Side-chain requirements of a minibinder directed at a DUF6150 family protein

A tyrosine in a surface loop marked the site studied here, on a DUF6150 family protein from an unclassified Reichenbachiella. Around it lay phenylalanines, a histidine, several acidic residues and a short helical stretch bearing a leucine and another tyrosine. The binder was a 64-residue miniprotein that faced this surface with its N-terminal loop and its first and third helices. All structures were computer models, and each effect on binding was a prediction obtained by evaluating the modelled interface, not a measurement.

The target sequence, possibly one domain of the protein, was: MISLILFLIFLPWTGFSPSGSQFDPCEIYGKVYVESNPRYAHFRVYEDDSEAFADIIIFDEENTLYADEPGHWSFVDDRDFADVYIYFEKDRNLADFAVYYTDYASFAGCNR

The starting binder was: QPPPPEEVLRRLRLRRKIKEALDAQPTFQAALRELFRNYPPSPEFIILIHEERGIKMLREIARA

Structure prediction before any mutation:
Amino acid sequence: MISLILFLIFLPWTGFSPSGSQFDPCEIYGKVYVESNPRYAHFRVYEDDSEAFADIIIFDEENTLYADEPGHWSFVDDRDFADVYIYFEKDRNLADFAVYYTDYASFAGCNR
Amino acid sequence: QPPPPEEVLRRLRLRRKIKEALDAQPTFQAALRELFRNYPPSPEFIILIHEERGIKMLREIARA
Repeated sequence: MISLILFLIFLPWTGFSPSGSQFDPCEIYGKVYVESNPRYAHFRVYEDDSEAFADIIIFDEENTLYADEPGHWSFVDDRDFADVYIYFEKDRNLADFAVYYTDYASFAGCNR
Repeated sequence: QPPPPEEVLRRLRLRRKIKEALDAQPTFQAALRELFRNYPPSPEFIILIHEERGIKMLREIARA
């Protein structure tokens, strides 16, 4: 009898695991490598046409030395030099978060 | 297999803290004193400190 009560107390935590981003995408910056297979990526990302729906605004830094603040991403061709591996999803429902690209470095960062 | 997303974010947070200390303090020794006050000097932390210092120096050279 006591064992069933202990199981009921512990079961809610194992059964409650919300899907989606447990991370803050607003912390992401640096050298980014684009994976062709989502299994090898740290994050699955949707590229949104609307700034309003993006979680983070991205400025594409041409020089990796300046990709040093949230939302400042520099795309690299070699995984070994990257800080973050990203897969671009075509379906927002499959993505961990959404991004919007800006032409202005001062606009980059958290969009919440 | 890539490292877990949580480890990626942890390293990025730590790199930011180091960068902020290097930028805020007048000397490298002062930045180290501030960082070691808040964080024990692990081998990983020391490696990241030297990496961020090198990046800062390269930015200063590129700007000149």

Each step altered the best design so far, called the parent sequence, and was judged against it. All changes were made in the binder.

1. With P3A, in the N-terminal loop, predicted affinity rose. Binder Pro3 had rested against target His42 and formed a backbone hydrogen bond to it, whereas alanine only grazed that residue. Binder Pro2 also lost its contact with target Tyr85. These losses did not explain the gain, although removing a rigid ring from a run of prolines may have let the loop settle more comfortably. The variant became the parent sequence.

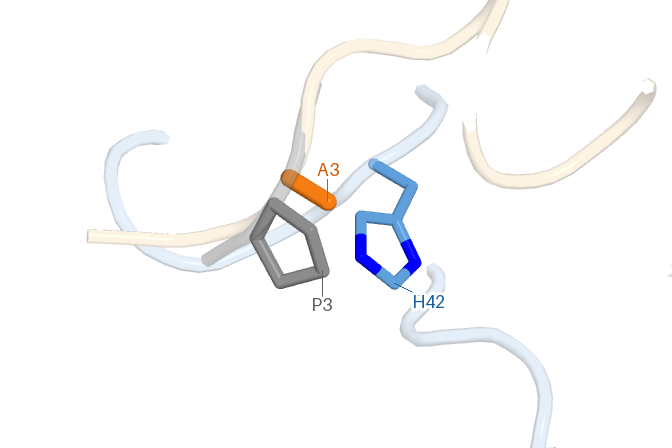
P3A beside target His42, with the old side chain in gray, the new one in orange and target residues in blue, as in all the close-ups. Throughout, dashed lines are the polar contacts of just the one model drawn; the description keeps to bonds found in a majority of the models.

2. The combination L9F+R15L+R59H caused a large fall in predicted affinity, and the binder could no longer be placed reliably on the target. In the first helix, Leu9 had lain against target Phe23 and Phe43, while Arg15 had only brushed target Tyr29. Arg59, in the third helix, had leaned on target Leu65 and Tyr66, hydrogen-bonded to the Leu65 backbone and formed a salt bridge with Asp68. Histidine, shorter and mostly neutral, seemed a poor substitute there, but no single change could be blamed. The parent sequence was retained.

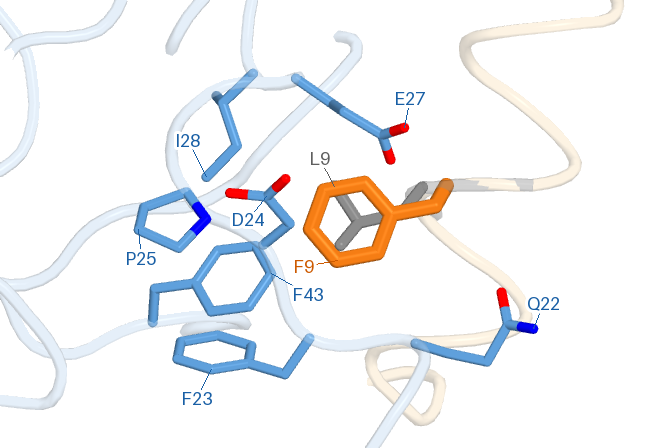
L9F among target residues including Phe23, Glu27, Ile28 and Phe43.

3. Predicted affinity fell with P2Y. The compact ring of binder Pro2 had sat against target Tyr40 and Ala41, but the tyrosine made only glancing contact with target Arg39 and His42. A new backbone hydrogen bond from binder Ala3 to target His42 did not compensate. The larger, more mobile side chain apparently failed to occupy the place that proline had filled, and Pro2 was kept.

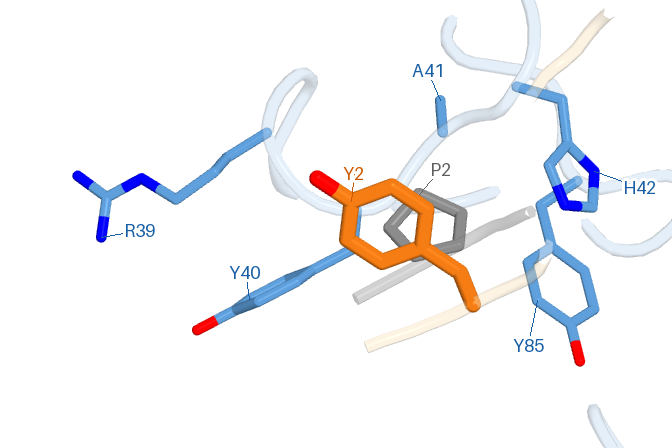
P2Y with target Arg39, Tyr40, Ala41, His42 and Tyr85.

4. P5N, near the beginning of the first helix, left predicted affinity essentially unchanged. Asparagine preserved the contact that proline had made with target Phe43 and added one with His42, while binder Pro2 slipped away from target Tyr40. The gain and loss may have offset each other. The position evidently tolerated a small polar residue, but the change was not adopted.

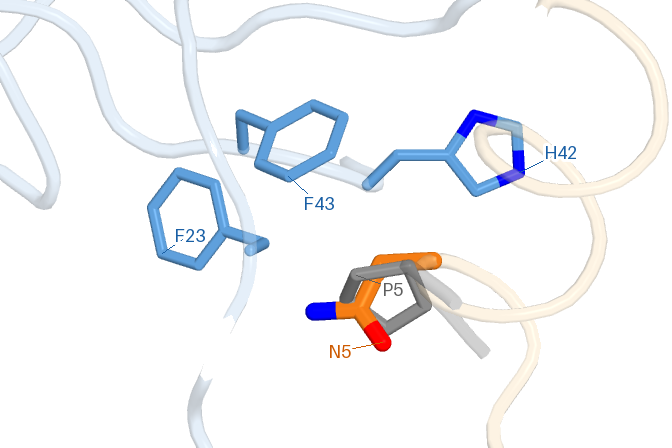
P5N beside target Phe23, His42 and Phe43.

5. For P5V+L9Y+R16Q, all in the first helix, predicted affinity fell. Val5 added target Phe23 and His42 to the existing Phe43 contact. Tyr9 kept both phenylalanine contacts, spread onto target Asp24, Glu27 and Ile28, and hydrogen-bonded to the Asp24 backbone. Gln16 formed hydrogen bonds with target Tyr29 and the Asp68 backbone, but gave up the arginine's contact with Pro70. Elsewhere, the binder gained contacts near its N-terminus, yet Arg13 no longer lay against target Glu27, Lys19 left Asp68, and Arg59 lost its hydrogen bond to the Leu65 backbone. Local gains may therefore have come at the expense of the wider fit, and the set was discarded.

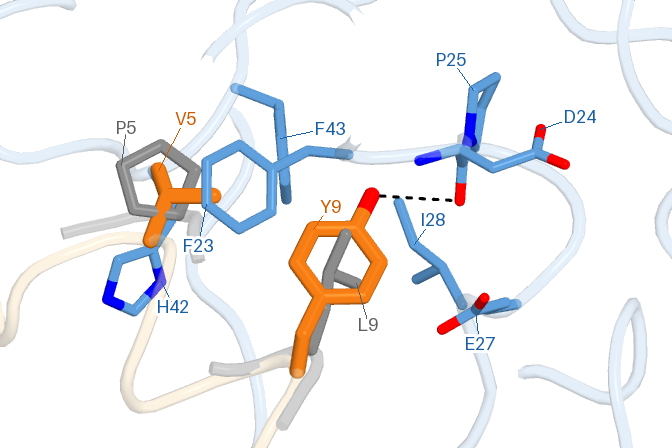
L9Y and P5V with target residues including Phe23, Asp24, Glu27, Ile28, His42 and Phe43.

6. The change I55K, in the third helix, raised predicted affinity. Isoleucine had scarcely reached target Leu65, whereas lysine settled against it. The long hydrocarbon portion of a lysine can cover a nonpolar neighbour while leaving its charged tip in water, which probably suited this spot. The benefit appeared despite the closeness of target Lys31, a like charge. Lys55 joined Ala3 in the parent sequence.

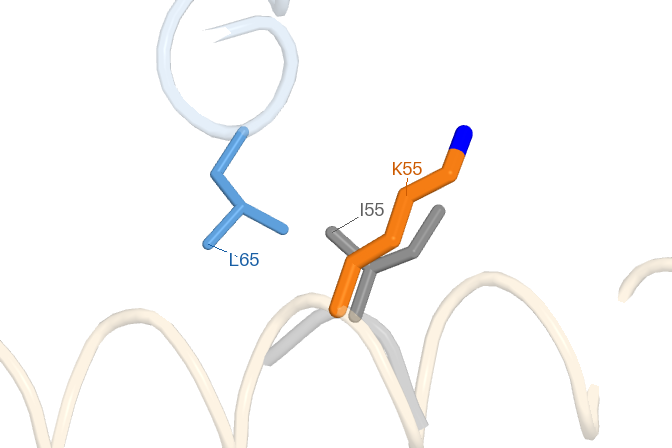
I55K next to target Leu65.

7. Predicted affinity fell sharply with L9W+R15V+R59W, and the modelling yielded no trustworthy complex. The changes removed the leucine that met target Phe23 and Phe43, an arginine lying loosely by target Tyr29 and Asp83, and the arginine paired with target Asp68. Tryptophan could not supply that salt bridge, and either new ring might have crowded the interface. As in step 2, which altered the same positions, the effects could not be separated, and none of the changes was kept.

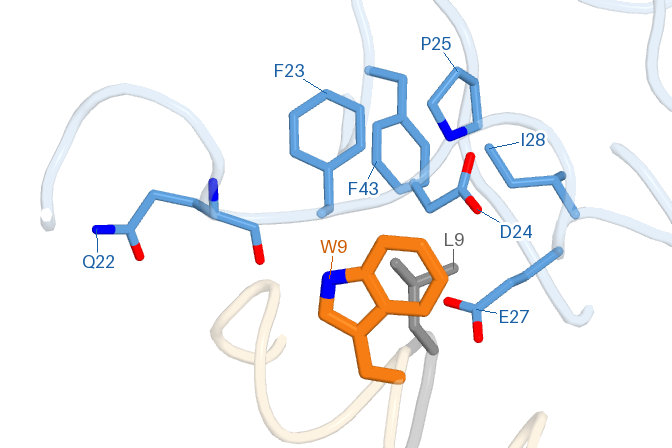
L9W, with the variant laid onto the earlier design's pose, near target Phe23, Glu27, Ile28 and Phe43.

8. On its own, L12W produced a large fall in predicted affinity and left the binding orientation unresolved. Leu12, in the first helix, had nestled against target Tyr29 and shared a backbone hydrogen bond with it. Because nothing else was altered, the loss could be assigned to this position. The likeliest reading was that the bulky indole did not fit where the helix closely approached the target loop. Leucine stayed.

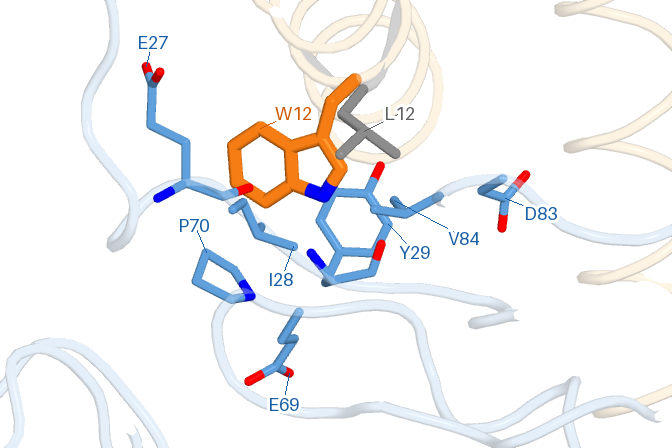
L12W, with the variant laid onto the earlier design's pose, near target residues including Ile28, Tyr29, Pro70 and Val84.

9. A3N made no appreciable difference to predicted affinity. Like alanine, asparagine merely skimmed target His42, although binder Pro2 picked up contacts with target His42 and Tyr85. The side chain at this loop position seemed to contribute little directly, and Ala3 remained in the parent sequence.

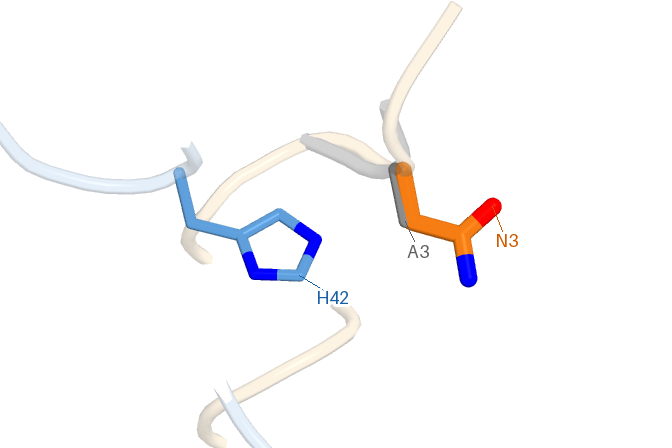
A3N beside target His42.

10. Predicted affinity also held steady with R63Q, at the end of the third helix. Both arginine and glutamine lay at the fringe of the interface, in faint contact with target Tyr66. The positive charge thus appeared dispensable in this background, but removing it offered no advantage, and the parent sequence stood.

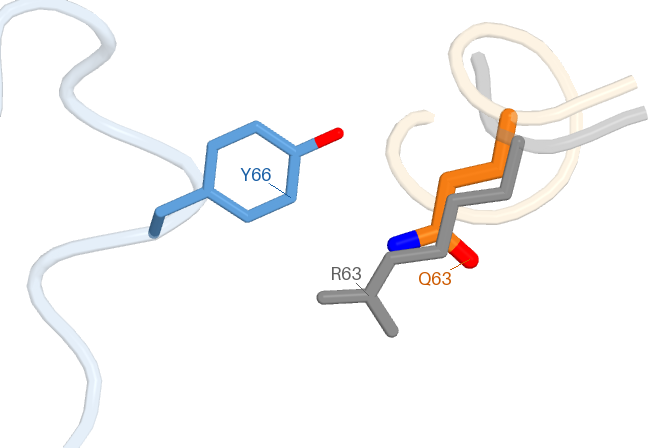
R63Q beside target Tyr66.

11. With L9I+F45L+A62E, predicted affinity rose. Ile9 stayed on target Phe43 but exchanged Phe23 for Glu27 and Ile28. Nearby, binder Val8 gained contact with target Phe43, Leu12 now also met Ile28, and Arg13 ceased to lie against Glu27. In the third helix, position 45 had no lasting contact with the target as either phenylalanine or leucine. Glu62 formed hydrogen bonds with target Asn63 and Tyr66, where alanine had hardly reached the tyrosine. Both the rearranged nonpolar packing and the new polar bonds were plausible sources of the gain, but neither was isolated. All three changes entered the parent sequence.

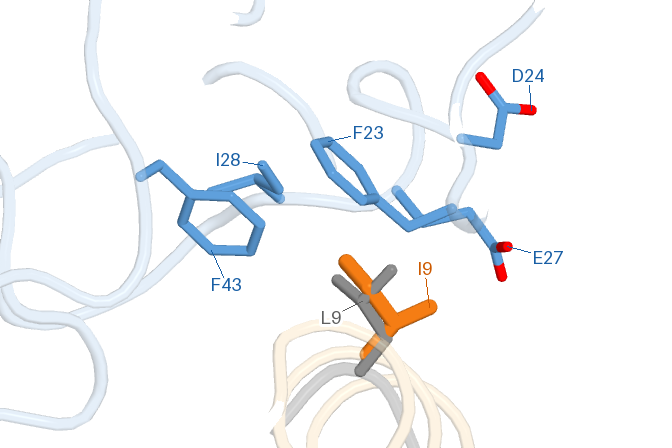
L9I with target Phe23, Asp24, Glu27, Ile28 and Phe43.

12. A steep fall in predicted affinity followed A3P+I9L+R59Y. The first two changes restored starting residues, so that Pro3 again rested on target His42 and Leu9 on Phe23 and Phe43. Tyr59 kept contact with target Tyr66 but lost the arginine's Asp68 salt bridge and its hold on Leu65. The binder also lost the contacts of Pro2 with target Ala41 and of Val8 with Phe43, along with the backbone hydrogen bond between Arg16 and target Tyr29. The missing charge at position 59 was a reasonable suspect, though the reversions may have contributed. The variant was set aside.

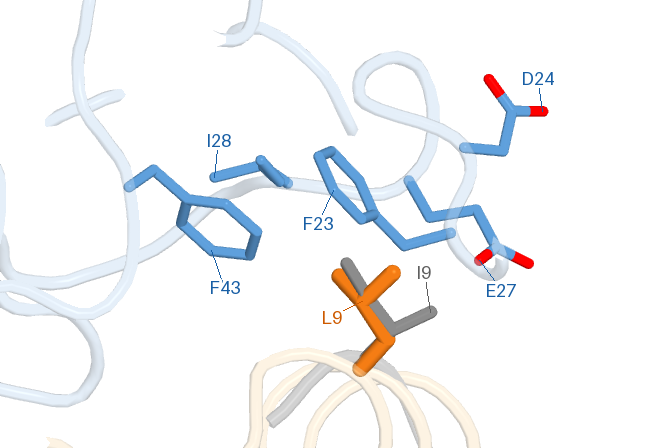
I9L with target Phe23, Asp24, Glu27, Ile28 and Phe43.

13. L12A lowered predicted affinity by a wide margin. Alanine retained both the contact and the backbone hydrogen bond with target Tyr29, but could not reach Ile28 as leucine had. The hydrogen bond was therefore not enough, and a methyl group probably left nonpolar space unfilled. Together with step 8, this suggested that position 12 could be too small as well as too large. Leu12 was retained.

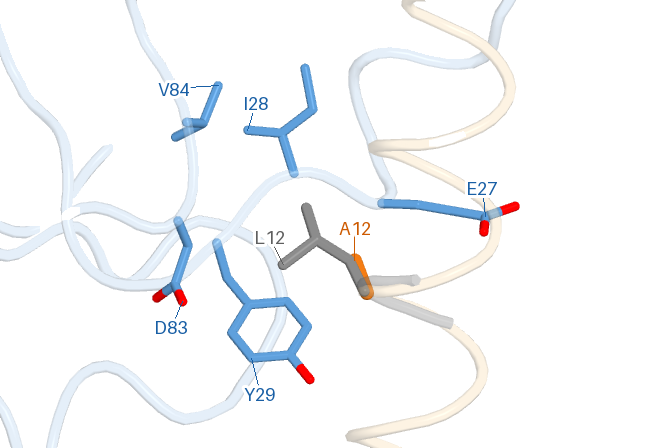
L12A with target Glu27, Ile28, Tyr29, Asp83 and Val84.

14. Under A3S+L12H+R59H, predicted affinity fell heavily and no dependable binding mode emerged. Serine replaced an alanine that was only marginally involved with target His42. The histidines, by contrast, put a flat polar ring in place of the leucine against target Ile28 and Tyr29 and removed the arginine that reached target Asp68. Either could have been damaging, but their shares were unknown. The parent sequence was unchanged.

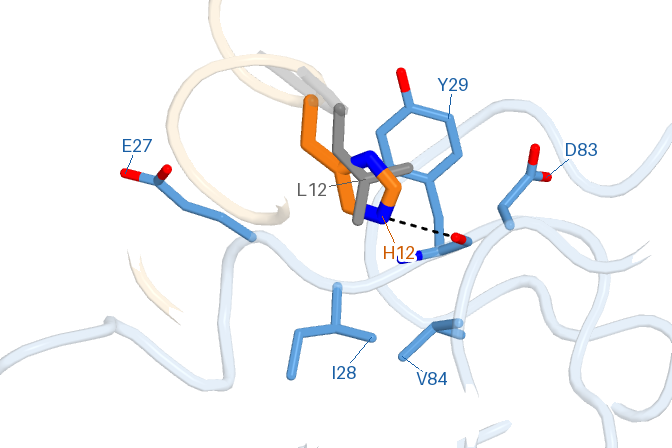
L12H with target Glu27, Ile28, Tyr29, Asp83 and Val84.

15. A3G+R16E+L58K brought a fall in predicted affinity. Gly3 stayed at the margin of target His42, and Lys58, in the third helix, lay against target Leu65 as leucine had. Glu16 still touched and hydrogen-bonded to target Tyr29, but lost Pro70 and brought a negative charge toward an already acidic surface. Binder Pro2 gained contacts with target His42 and Tyr85, while Pro5 left Phe23, Ile9 left Glu27, and Leu12 lost its backbone hydrogen bond to Tyr29. As in step 5, replacing Arg16 accompanied a decline without being shown to cause it. These changes were dropped.

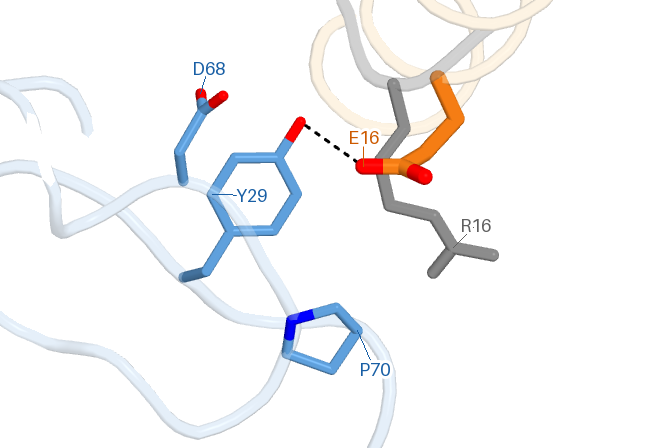
R16E with target Tyr29, Asp68 and Pro70.

16. Predicted affinity fell markedly with L12T. Threonine still touched target Tyr29 but lost both the backbone hydrogen bond and the contact with Ile28, and binder Ile9 withdrew from target Glu27. Short, partly polar and less favourable in a helix, threonine apparently could not fill the space as leucine did. Every replacement tried at this position thus pointed to a need for a close nonpolar fit, and leucine was again kept.

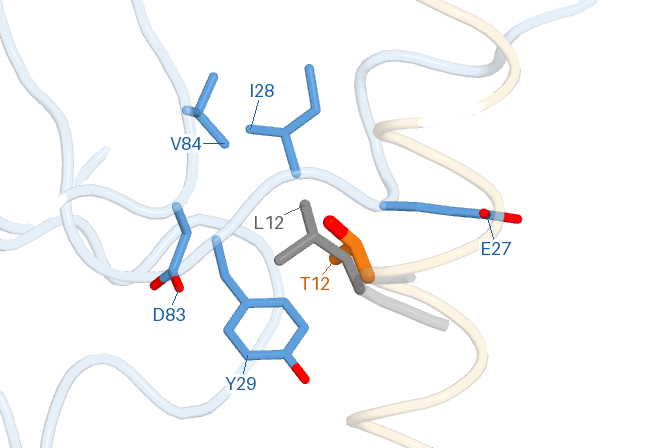
L12T with target Glu27, Ile28, Tyr29, Asp83 and Val84.

17. With R59K, predicted affinity stayed about level. Lysine reproduced the arginine's contacts with target Leu65 and Tyr66, its hydrogen bond to the Leu65 backbone and its salt bridge with Asp68. This suggested that a long, positively charged side chain sufficed, without the guanidinium group itself. In the absence of a gain, Arg59 remained.

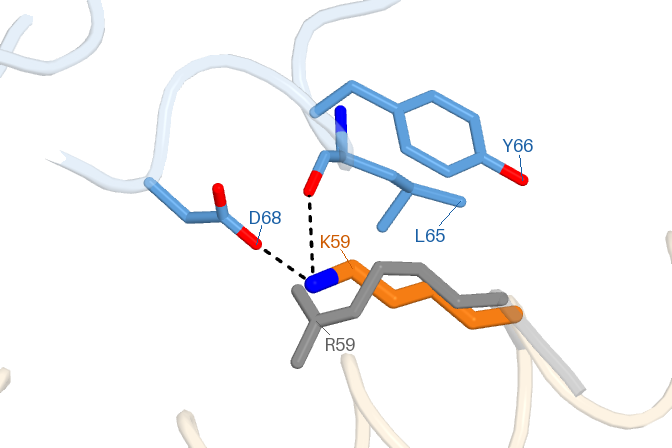
R59K with target Leu65, Tyr66 and Asp68.

The best design was the one reached in step 11, which carried P3A+L9I+F45L+I55K+A62E. Its predicted affinity was far above that of the starting binder, and its interface was modelled with confidence.

The final sequence was: QPAPPEEVIRRLRLRRKIKEALDAQPTFQAALRELFRNYPPSPELIILIHEERGKKMLREIERA

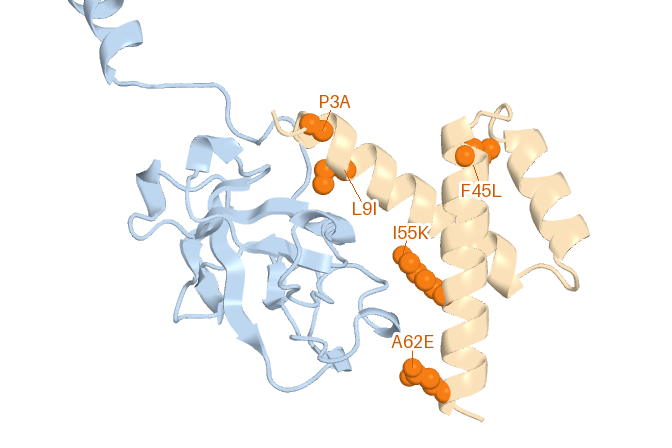
The whole final complex, with the target in pale blue, the binder in pale orange and the side chains that differ from the start as orange spheres.

Overall, the predictions favoured a medium-sized aliphatic side chain against target Ile28 and Tyr29. Binder Leu12 filled this role, and tryptophan, alanine and threonine were each strongly disfavoured. Around it, binder Pro5, Val8 and Ile9 covered target Phe43 and its neighbours, and Arg16 lay against target Tyr29 and Pro70. Aromatic residues at position 9 and replacements of Arg16 appeared only in poorer variants, although always alongside other changes. Binder Arg13 and Arg15 formed salt bridges with target Glu27 and Asp83, whose individual worth was not established.

On the third helix, the predictions favoured long side chains over target Leu65 and Tyr66: lysine at position 55, beside Leu58, and arginine or lysine at position 59 to pair with target Asp68. Glu62 offered hydrogen bonds to target Asn63 and Tyr66, though its benefit was seen only in combination. At the edges, proline was preferred to tyrosine at position 2, alanine or asparagine suited position 3, and positions 5 and 63 accepted a neutral polar residue. The models argued most clearly against altering the size or shape of Leu12 and, less conclusively, against exchanging the positive charge at position 59 for an aromatic ring.